# Shaping a minibinder against a DUF3806 protein

The starting design is an 89-residue helical minibinder that lays its second and fourth helices against a largely helical face of its target, a DUF3806 domain-containing protein from Alteromonadaceae.

Target sequence: MESIQTLMEESAQDAVNYANENYEVVLDYSFDSVKSADAIVQLLSDTVIDDQTMFTLSYIFGAYLGEVYRREREGEWLYVEATDSEPPQTFFKHGEKTFALPSKVYHVLNGSSDETLTEYMWKLFDSSQTH

Starting design: LEEVVEELWEIIKEVVEENGEEDDEEENELFRRFMRGRIRTMLRIAEEQGLDPEEFVESFKDEVEENPHAKDYVDLFHLLLRIVLQASQ

Co-folded model of the target and the binder:
């Protein structure tokens, strides 16, 4: 569905604008730029972040990481509606694998992740070379 | 189109306030710009799919009434997203 794709592309651009406006960092959708986005998220994770900002940052940087991945390995955005037992989620899908990118950014921002975004994304890129 | 973006944003703020989810949303410019931008894009997409802005607003009001669990900005954002994705089908 092109609707979710359009929304995520626009959200990724919001992350590009945010990085430029607040940190003078250029996010160019290259694989190397993941390190730059990660550095920004790490700096933010040392601060107190309200719920609205947390949601926004998670969503836009999650979108950015998915767009970086899509340019190198292809894939599509997938929205899964809520069920009685599960909240709605936006996933990035590559083949049979799904990546909860906004959720991962959220956990790095709130200090509950045991790995950086760079380490996480490197693993995703490495695993996509399977035959 | 901006008039409908404002209408949807005002409805969202009222629902959040009625559920005791008061926040400094007017001072959180990053969040406000993000939400309004996504709402604007959702309206454009829905209109391209045949759901005009006035129908979008009515659908959103119906979704809010049918989903009393949706109380905060994130919940309501997801209701909006549901409408635009259903219109795309």
């Amino acid at each position: 569905m092109e609707s979710i794709q359009t929304l995520m592309e626009e959200s990724a651009q919001d992350a590009v604008n945010y990085a430029n406006e607040n940190y003078e960092v250029v996010l160019d959708y290259s694989f190397d730029s993941v390190k730059s986005a990660d550095a920004i998220v790490q700096l933010l994770s040392d601060t107190v972040i309200d719920d609205q900002t947390m949601f926004t940052l998670s969503y836009i940087f999650g979108a950015y990481l998915g767009e970086v991945y899509r340019r190198e390995r292809e894939g599509e955005w997938l929205y899964v509606e809520a069920t009685d037992s599960e909240p709605p989620q936006t996933f990035f899908k590559h083949g049979e694998k799904t990546f909860a990118l906004p959720s991962k950014v959220y956990h790095v921002l709130n200090g509950s992740s045991d790995e950086t975004l760079t380490e996480y994304m490197w693993k995703l890129f490495d695993s996509s070379q399977t035959h | 189109l901006e008039e409908v973006v404002e209408e949807l944003w005002e409805i969202i703020k009222e629902v959040v306030e009625e559920n005791g989810e008061e926040d400094d949303e007017e001072e959180n410019e990053l969040f406000r710009r993000f939400m309004r931008g996504r709402i604007r894009t959702m309206l454009r997409i829905a209109e391209e799919q045949g759901l005009d802005p006035e129908e979008f607003v009515e659908s959103f009001k119906d979704e809010v009434e049918e989903n009393p669990h949706a109380k905060d900005y994130v919940d309501l954002f997801h209701l909006l997203l549901r409408i635009v994705l259903q219109a795309s089908q």

All structures and binding effects described here are computed predictions, with nothing measured at the bench.

From the binder's helix 2, Leu30 and Phe34 rest on a patch including the target's Tyr18, Phe55 and Tyr59, while Arg38 pairs with the target's Glu10 and Asp14. Helix 4 runs across the target's Phe55 and Tyr79. Each candidate makes substitutions in the working design, the best binder so far.

## Asn28→Leu + Phe34→Met + Leu85→Met

What do a leucine and two methionines bring? This candidate is predicted to weaken binding greatly. Leucine cannot make the hydrogen bonds that loop residue Asn28 offers the target's Asp50 and Thr53, and Met34 misses the target's Tyr59. The binder's Glu27 also ends up near the target's like-charged Asp50. All of these may contribute.

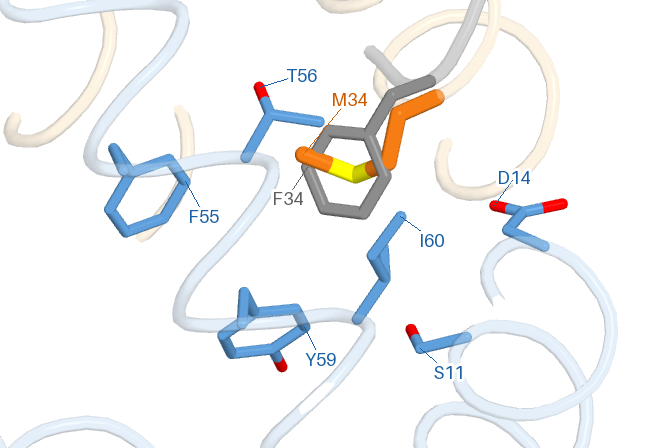
Phe34→Met, old side chain gray and new orange, with target residues including Phe55 and Tyr59 in blue. Dashes in these pictures mark polar contacts in a single prediction; the description keeps to bonds found in a majority of the models.

## Leu30→Phe + Ile45→Val + Leu85→Phe + Gln89→Thr

How does resizing hydrophobic side chains play out? The set is predicted to weaken binding. Phe30 extends its reach to the target's Thr53 and Ile60, but on helix 4, Phe85 loses the target's Ile4 and His78 leaves the target's Tyr79. Those losses may outweigh the added packing.

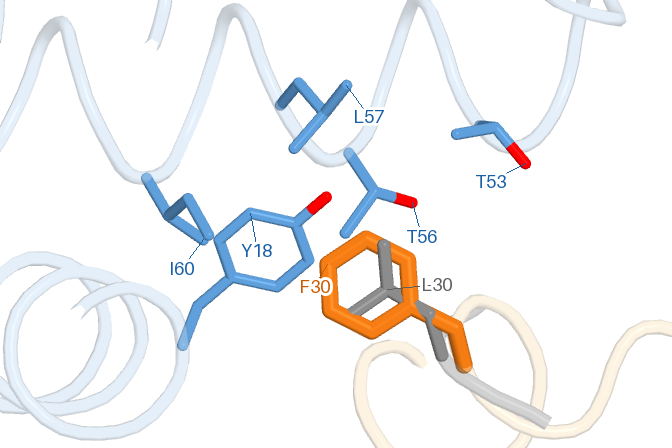
Leu30→Phe among the target's Tyr18, Thr53, Leu57 and Ile60.

## Val4→Ala + Gln49→His + Ser88→Thr

Do these modest swaps register? Predicted binding stays about level, and they are not kept. Binder positions 4 and 49 have no lasting contact with the target, while Thr88 trades a hydrogen bond to the target's Ser3 for a glancing touch.

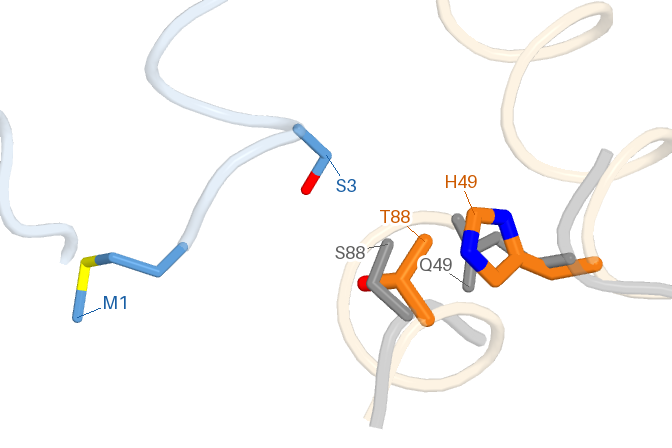
Ser88→Thr and Gln49→His with the target's Met1 and Ser3.

## Asn28→Gln + Ile45→Gln + Val74→Lys

What about longer polar side chains? Together they are predicted to weaken binding. Gln28 keeps the amide yet loses the hydrogen bonds to the target's Asp50 and Thr53, suggesting that length matters. Gln45 bonds to the backbone of the target's Ser3 but leaves its Thr6, and Lys74 brings a charge near the target's nonpolar Phe55.

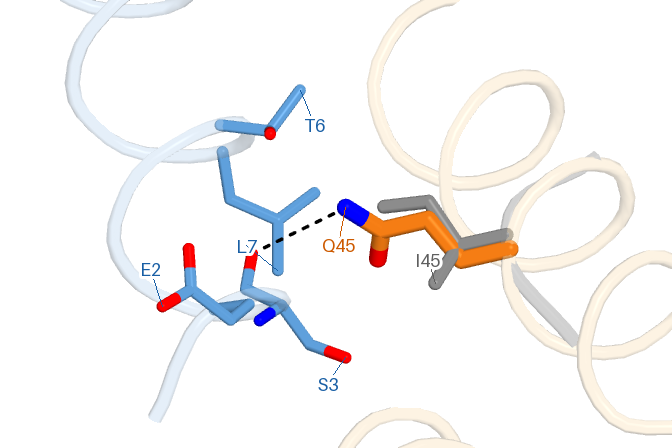
Ile45→Gln beside the target's Ser3, Thr6 and Leu7.

## Glu25→Lys + Leu30→Met + Phe31→Leu + Arg38→Ile

What follows from reworking helix 2 and the preceding loop? Binding is predicted to weaken sharply. No reliable placement emerges, so the new contacts are unknown. Isoleucine cannot reproduce Arg38's salt bridges to the target's Glu10 and Asp14, one plausible cause among several.

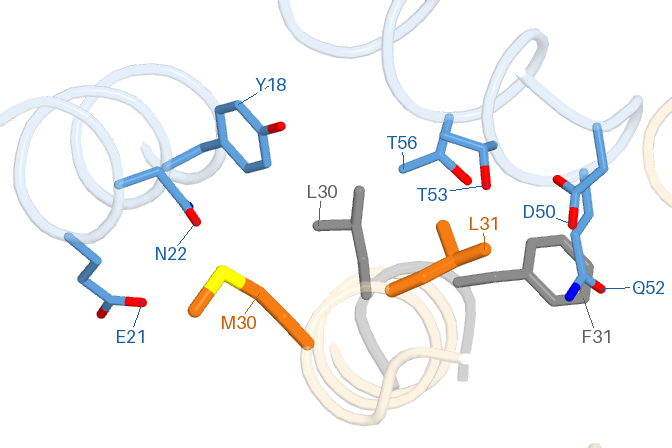
Leu30→Met and Phe31→Leu with the target's Tyr18, Gln52 and Thr56.

## Glu25→Arg + Arg38→Lys + Leu81→Arg

Suppose positive charge is added and rearranged? This is predicted to weaken binding. On helix 4, Arg81 gains hydrogen bonds to the target's Tyr59 and Thr90. Lys38, however, holds the target's Asp14 without its Glu10, perhaps because arginine's broad head spans the acids better than lysine's single amine.

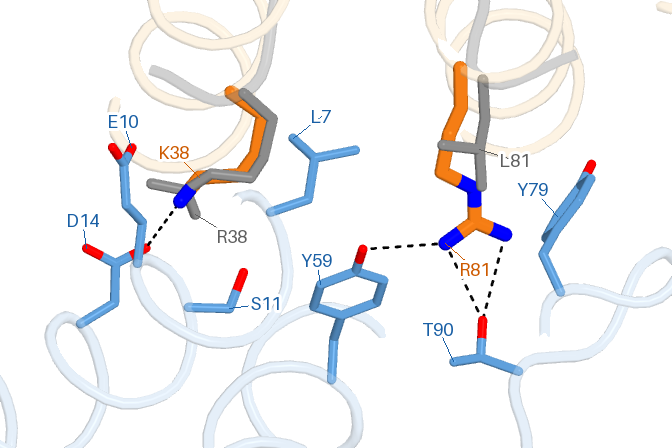
Arg38→Lys and Leu81→Arg with the target's Glu10, Asp14, Tyr59 and Thr90.

## Leu81→Ile + Gln86→Asn + Gln89→Phe

How sensitive is the binder's C-terminal end? Predicted binding hardly moves, so the starting design stays. Ile81 covers the target's Tyr79 as leucine does, and neither Asn86 nor Phe89 settles against the target.

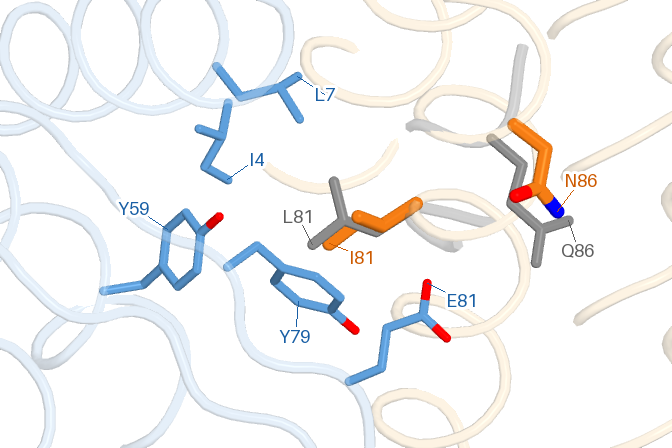
Leu81→Ile and Gln86→Asn with the target's Tyr79 and Glu81.

## Ile45→Leu + Tyr73→Met + Val74→Ile

What comes of reshaping side chains on helices 2 and 4? The candidate is predicted to strengthen binding and becomes the working design. Leu45 keeps the target's Ser3 and Thr6 and adds its Leu7. Ile74 stays on the target's Phe55, now joined by the binder's His78, while Met73 only grazes the target's Gln52. A closer hydrophobic fit is a likely reason, though no substitution is tested alone.

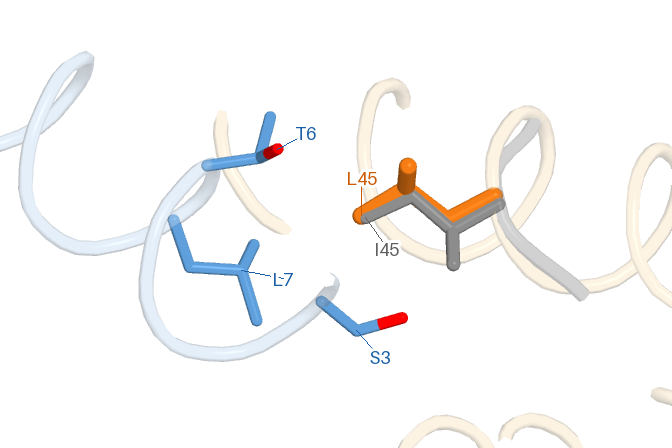
Ile45→Leu beside the target's Ser3, Thr6 and Leu7.

## Glu25→Gln + Phe31→Tyr + Arg38→Pro + Leu81→Gly

How do the helices take proline and glycine? The combination is predicted to weaken binding severely, leaving the binder's position uncertain. Proline removes the charge facing the target's Glu10 and Asp14, and glycine removes the side chain covering its Tyr79. Both also tend to destabilize helices.

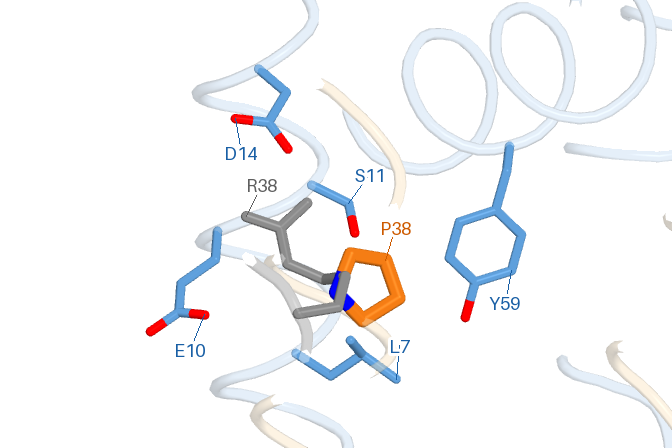
Arg38→Pro with the target's Glu10, Ser11 and Asp14.

## Asp24→Glu + Phe31→Gly + Phe34→Tyr + Phe77→His

What if three phenylalanines change at once? Binding is predicted to weaken greatly, with no dependable complex to inspect. In the working design, Phe34 and Phe77 share the target's Phe55 and Tyr59, a surface that may suit more polar rings poorly. Gly31 has no side chain to offer the target's Gln52.

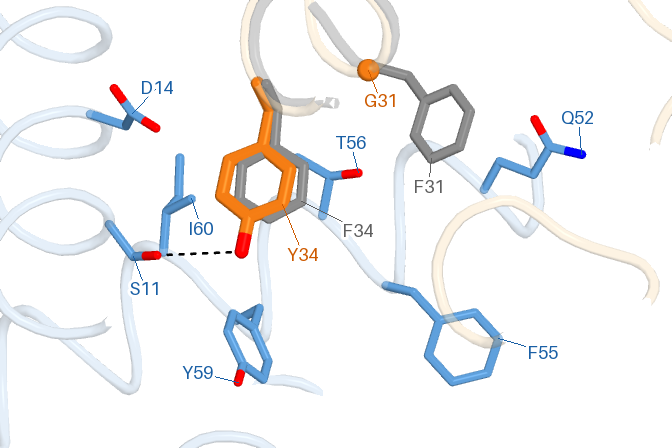
Phe34→Tyr and Phe31→Gly with the target's Gln52, Phe55 and Tyr59.

## Glu17→Arg + Gln49→His + Asp52→Thr + Arg82→Val

Does redistributing charge across the binder matter? These substitutions are predicted to strengthen binding, and all are carried forward. The contacts do not explain why. Val82 on helix 4 still touches the target's Glu81 but gives up a salt bridge, His49 merely brushes the target's Ser3, and Arg17 and Thr52 find no stable partner on the target.

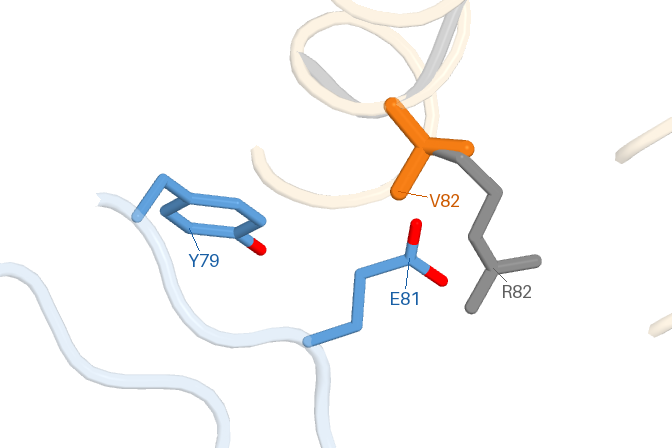
Arg82→Val beside the target's Tyr79 and Glu81.

## Phe34→Met + Leu45→Phe + Met73→Phe + Phe77→Met

Can the aromatic rings move to other positions? Moving them is predicted to weaken binding drastically, and the binder cannot be placed with confidence. Flexible methionines at 34 and 77 may be poor stand-ins for flat rings against the target's Phe55 and Tyr59, and Phe45 could crowd the target's Leu7.

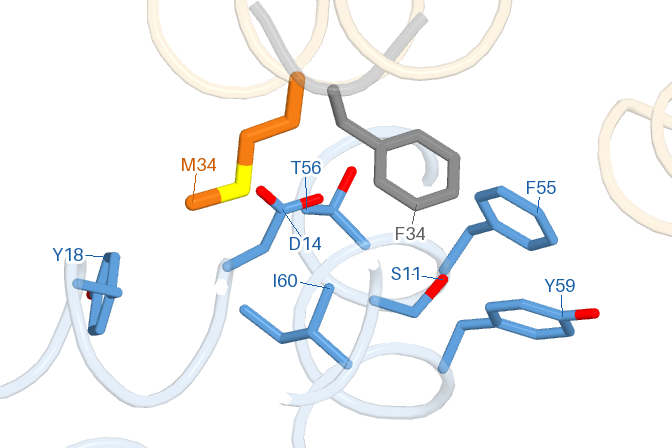
Phe34→Met with the target's Phe55, Thr56, Tyr59 and Ile60.

## Asn28→His + Gly37→Arg + Val84→Phe

What does extra bulk do here? It is predicted to weaken binding. Arg37 adds a salt bridge to the target's Asp14, and Phe84 lies against its Ser3 and Leu7. Yet His28 drops the hydrogen bonds to the target's Asp50 and Thr53, and the binder's Leu45 and Leu85 lose packing near the target's N-terminus, possibly displaced by Phe84.

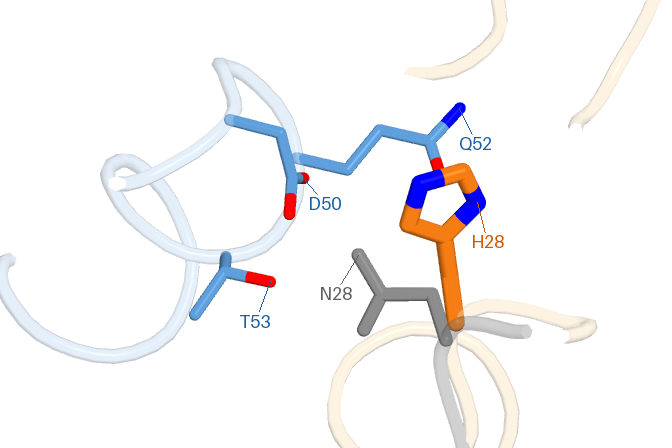
Asn28→His beside the target's Asp50, Gln52 and Thr53.

## Glu6→Asp + Gly37→Arg + Gln86→Ala + Ser88→Thr

And the same arginine in different company? Predicted binding is essentially unchanged, and the working design stands. Arg37 again pairs with the target's Asp14, and Thr88 keeps the hydrogen bond to its Ser3, but Leu45 slips off the target's Leu7. Gains and losses may cancel.

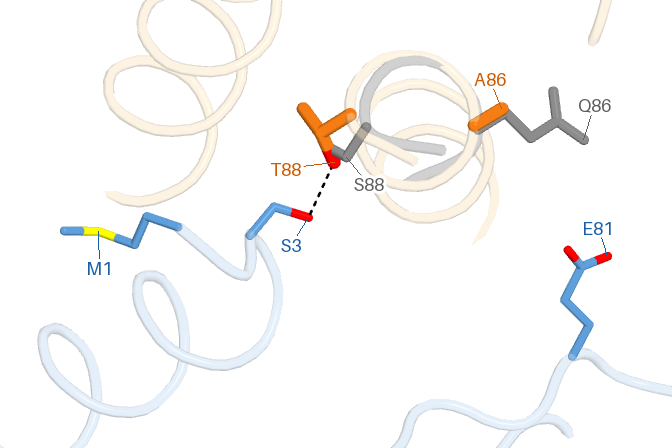
Ser88→Thr and Gln86→Ala with the target's Met1, Ser3 and Glu81.

## Phe34→Trp + Thr41→Ser + Met42→Arg + Gln86→Tyr

How does helix 2 fare with a larger ring and another charge? The candidate is predicted to weaken binding steeply and yields no trustworthy arrangement. Tryptophan may be too large for Phe34's site, and Arg42 puts a charge where methionine meets the target's nonpolar Leu7.

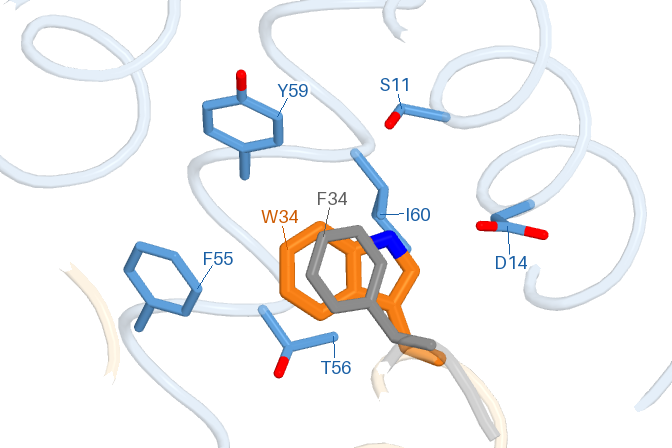
Phe34→Trp with the target's Phe55, Tyr59 and Ile60.

## Leu30→Met + Phe34→Tyr + Thr41→Val

What if helix 2 gains one hydroxyl and sheds another? This set is predicted to weaken binding greatly. Tyr34 hydrogen-bonds to the target's Ser11, but both it and the binder's Phe77 lose the target's Tyr59. Val41 retains threonine's packing without its hydrogen bond to the target's Glu10. Since Met30 keeps leucine's contacts, suspicion falls on the other two.

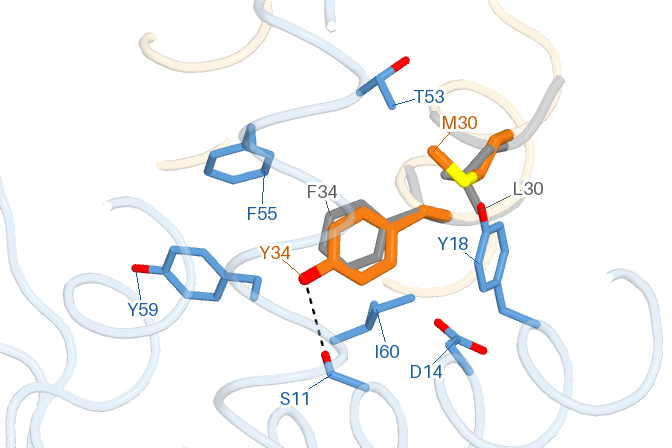
Phe34→Tyr and Leu30→Met with the target's Ser11, Tyr18 and Tyr59.

## Asn28→Ser + Leu30→His + Thr41→Phe + Met73→Asn

What happens when polar and nonpolar side chains trade places? Binding is predicted to weaken sharply, with no convincing docked structure. His30 brings polarity to a position facing the target's Tyr18 and Leu57, Phe41 cannot hydrogen-bond to the target's Glu10, and Ser28 may be too short to replace asparagine.

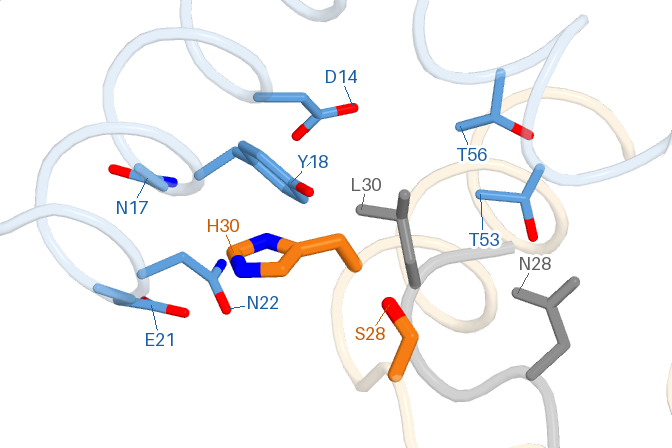
Leu30→His and Asn28→Ser with the target's Tyr18, Thr53 and Thr56.

## What this target wants from a binder

The best design carries Glu17→Arg + Ile45→Leu + Gln49→His + Asp52→Thr + Tyr73→Met + Val74→Ile + Arg82→Val. It is predicted to bind far more strongly than the start, with a confidently modelled interface.

Final design: LEEVVEELWEIIKEVVRENGEEDDEEENELFRRFMRGRIRTMLRLAEEHGLTPEEFVESFKDEVEENPHAKDMIDLFHLLLVIVLQASQ

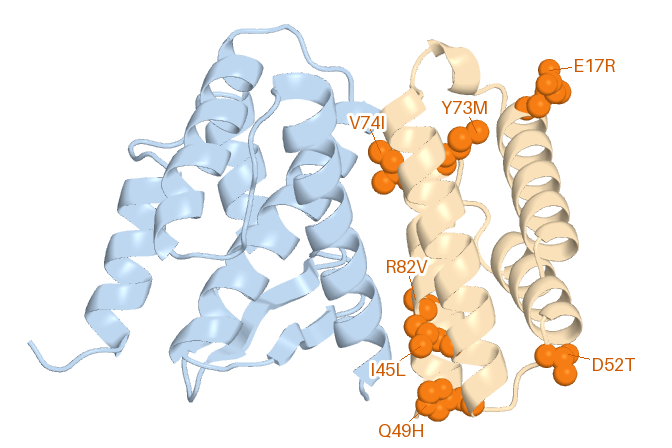
The final complex, target pale blue and binder pale orange, with side chains that differ from the start as orange spheres.

The predictions favor a hydrophobic center: the binder's Phe34 and Phe77 on the target's Phe55 and Tyr59, flanked by aliphatic Leu30 and Ile74. They also favor nonpolar Met42 and Leu45 against the target's Leu7, and aliphatic side chains at binder positions 81 and 85 over the target's Tyr79.

Around that center, they favor precisely sized polar groups: Asn28 for the target's Asp50, Gln52 and Thr53, Arg38 for the target's Glu10 and Asp14, and the hydroxyl of Thr41 for that same Glu10.

Because substitutions come in groups, these preferences are inferences. Still, every candidate replacing the binder's Asn28, Leu30, Phe31, Phe34, Arg38, Thr41 or Phe77 is predicted to weaken binding. The predictions argue against proline or glycine at helical contact positions, against added polarity in the hydrophobic center, and against buying a new contact at the cost of established ones.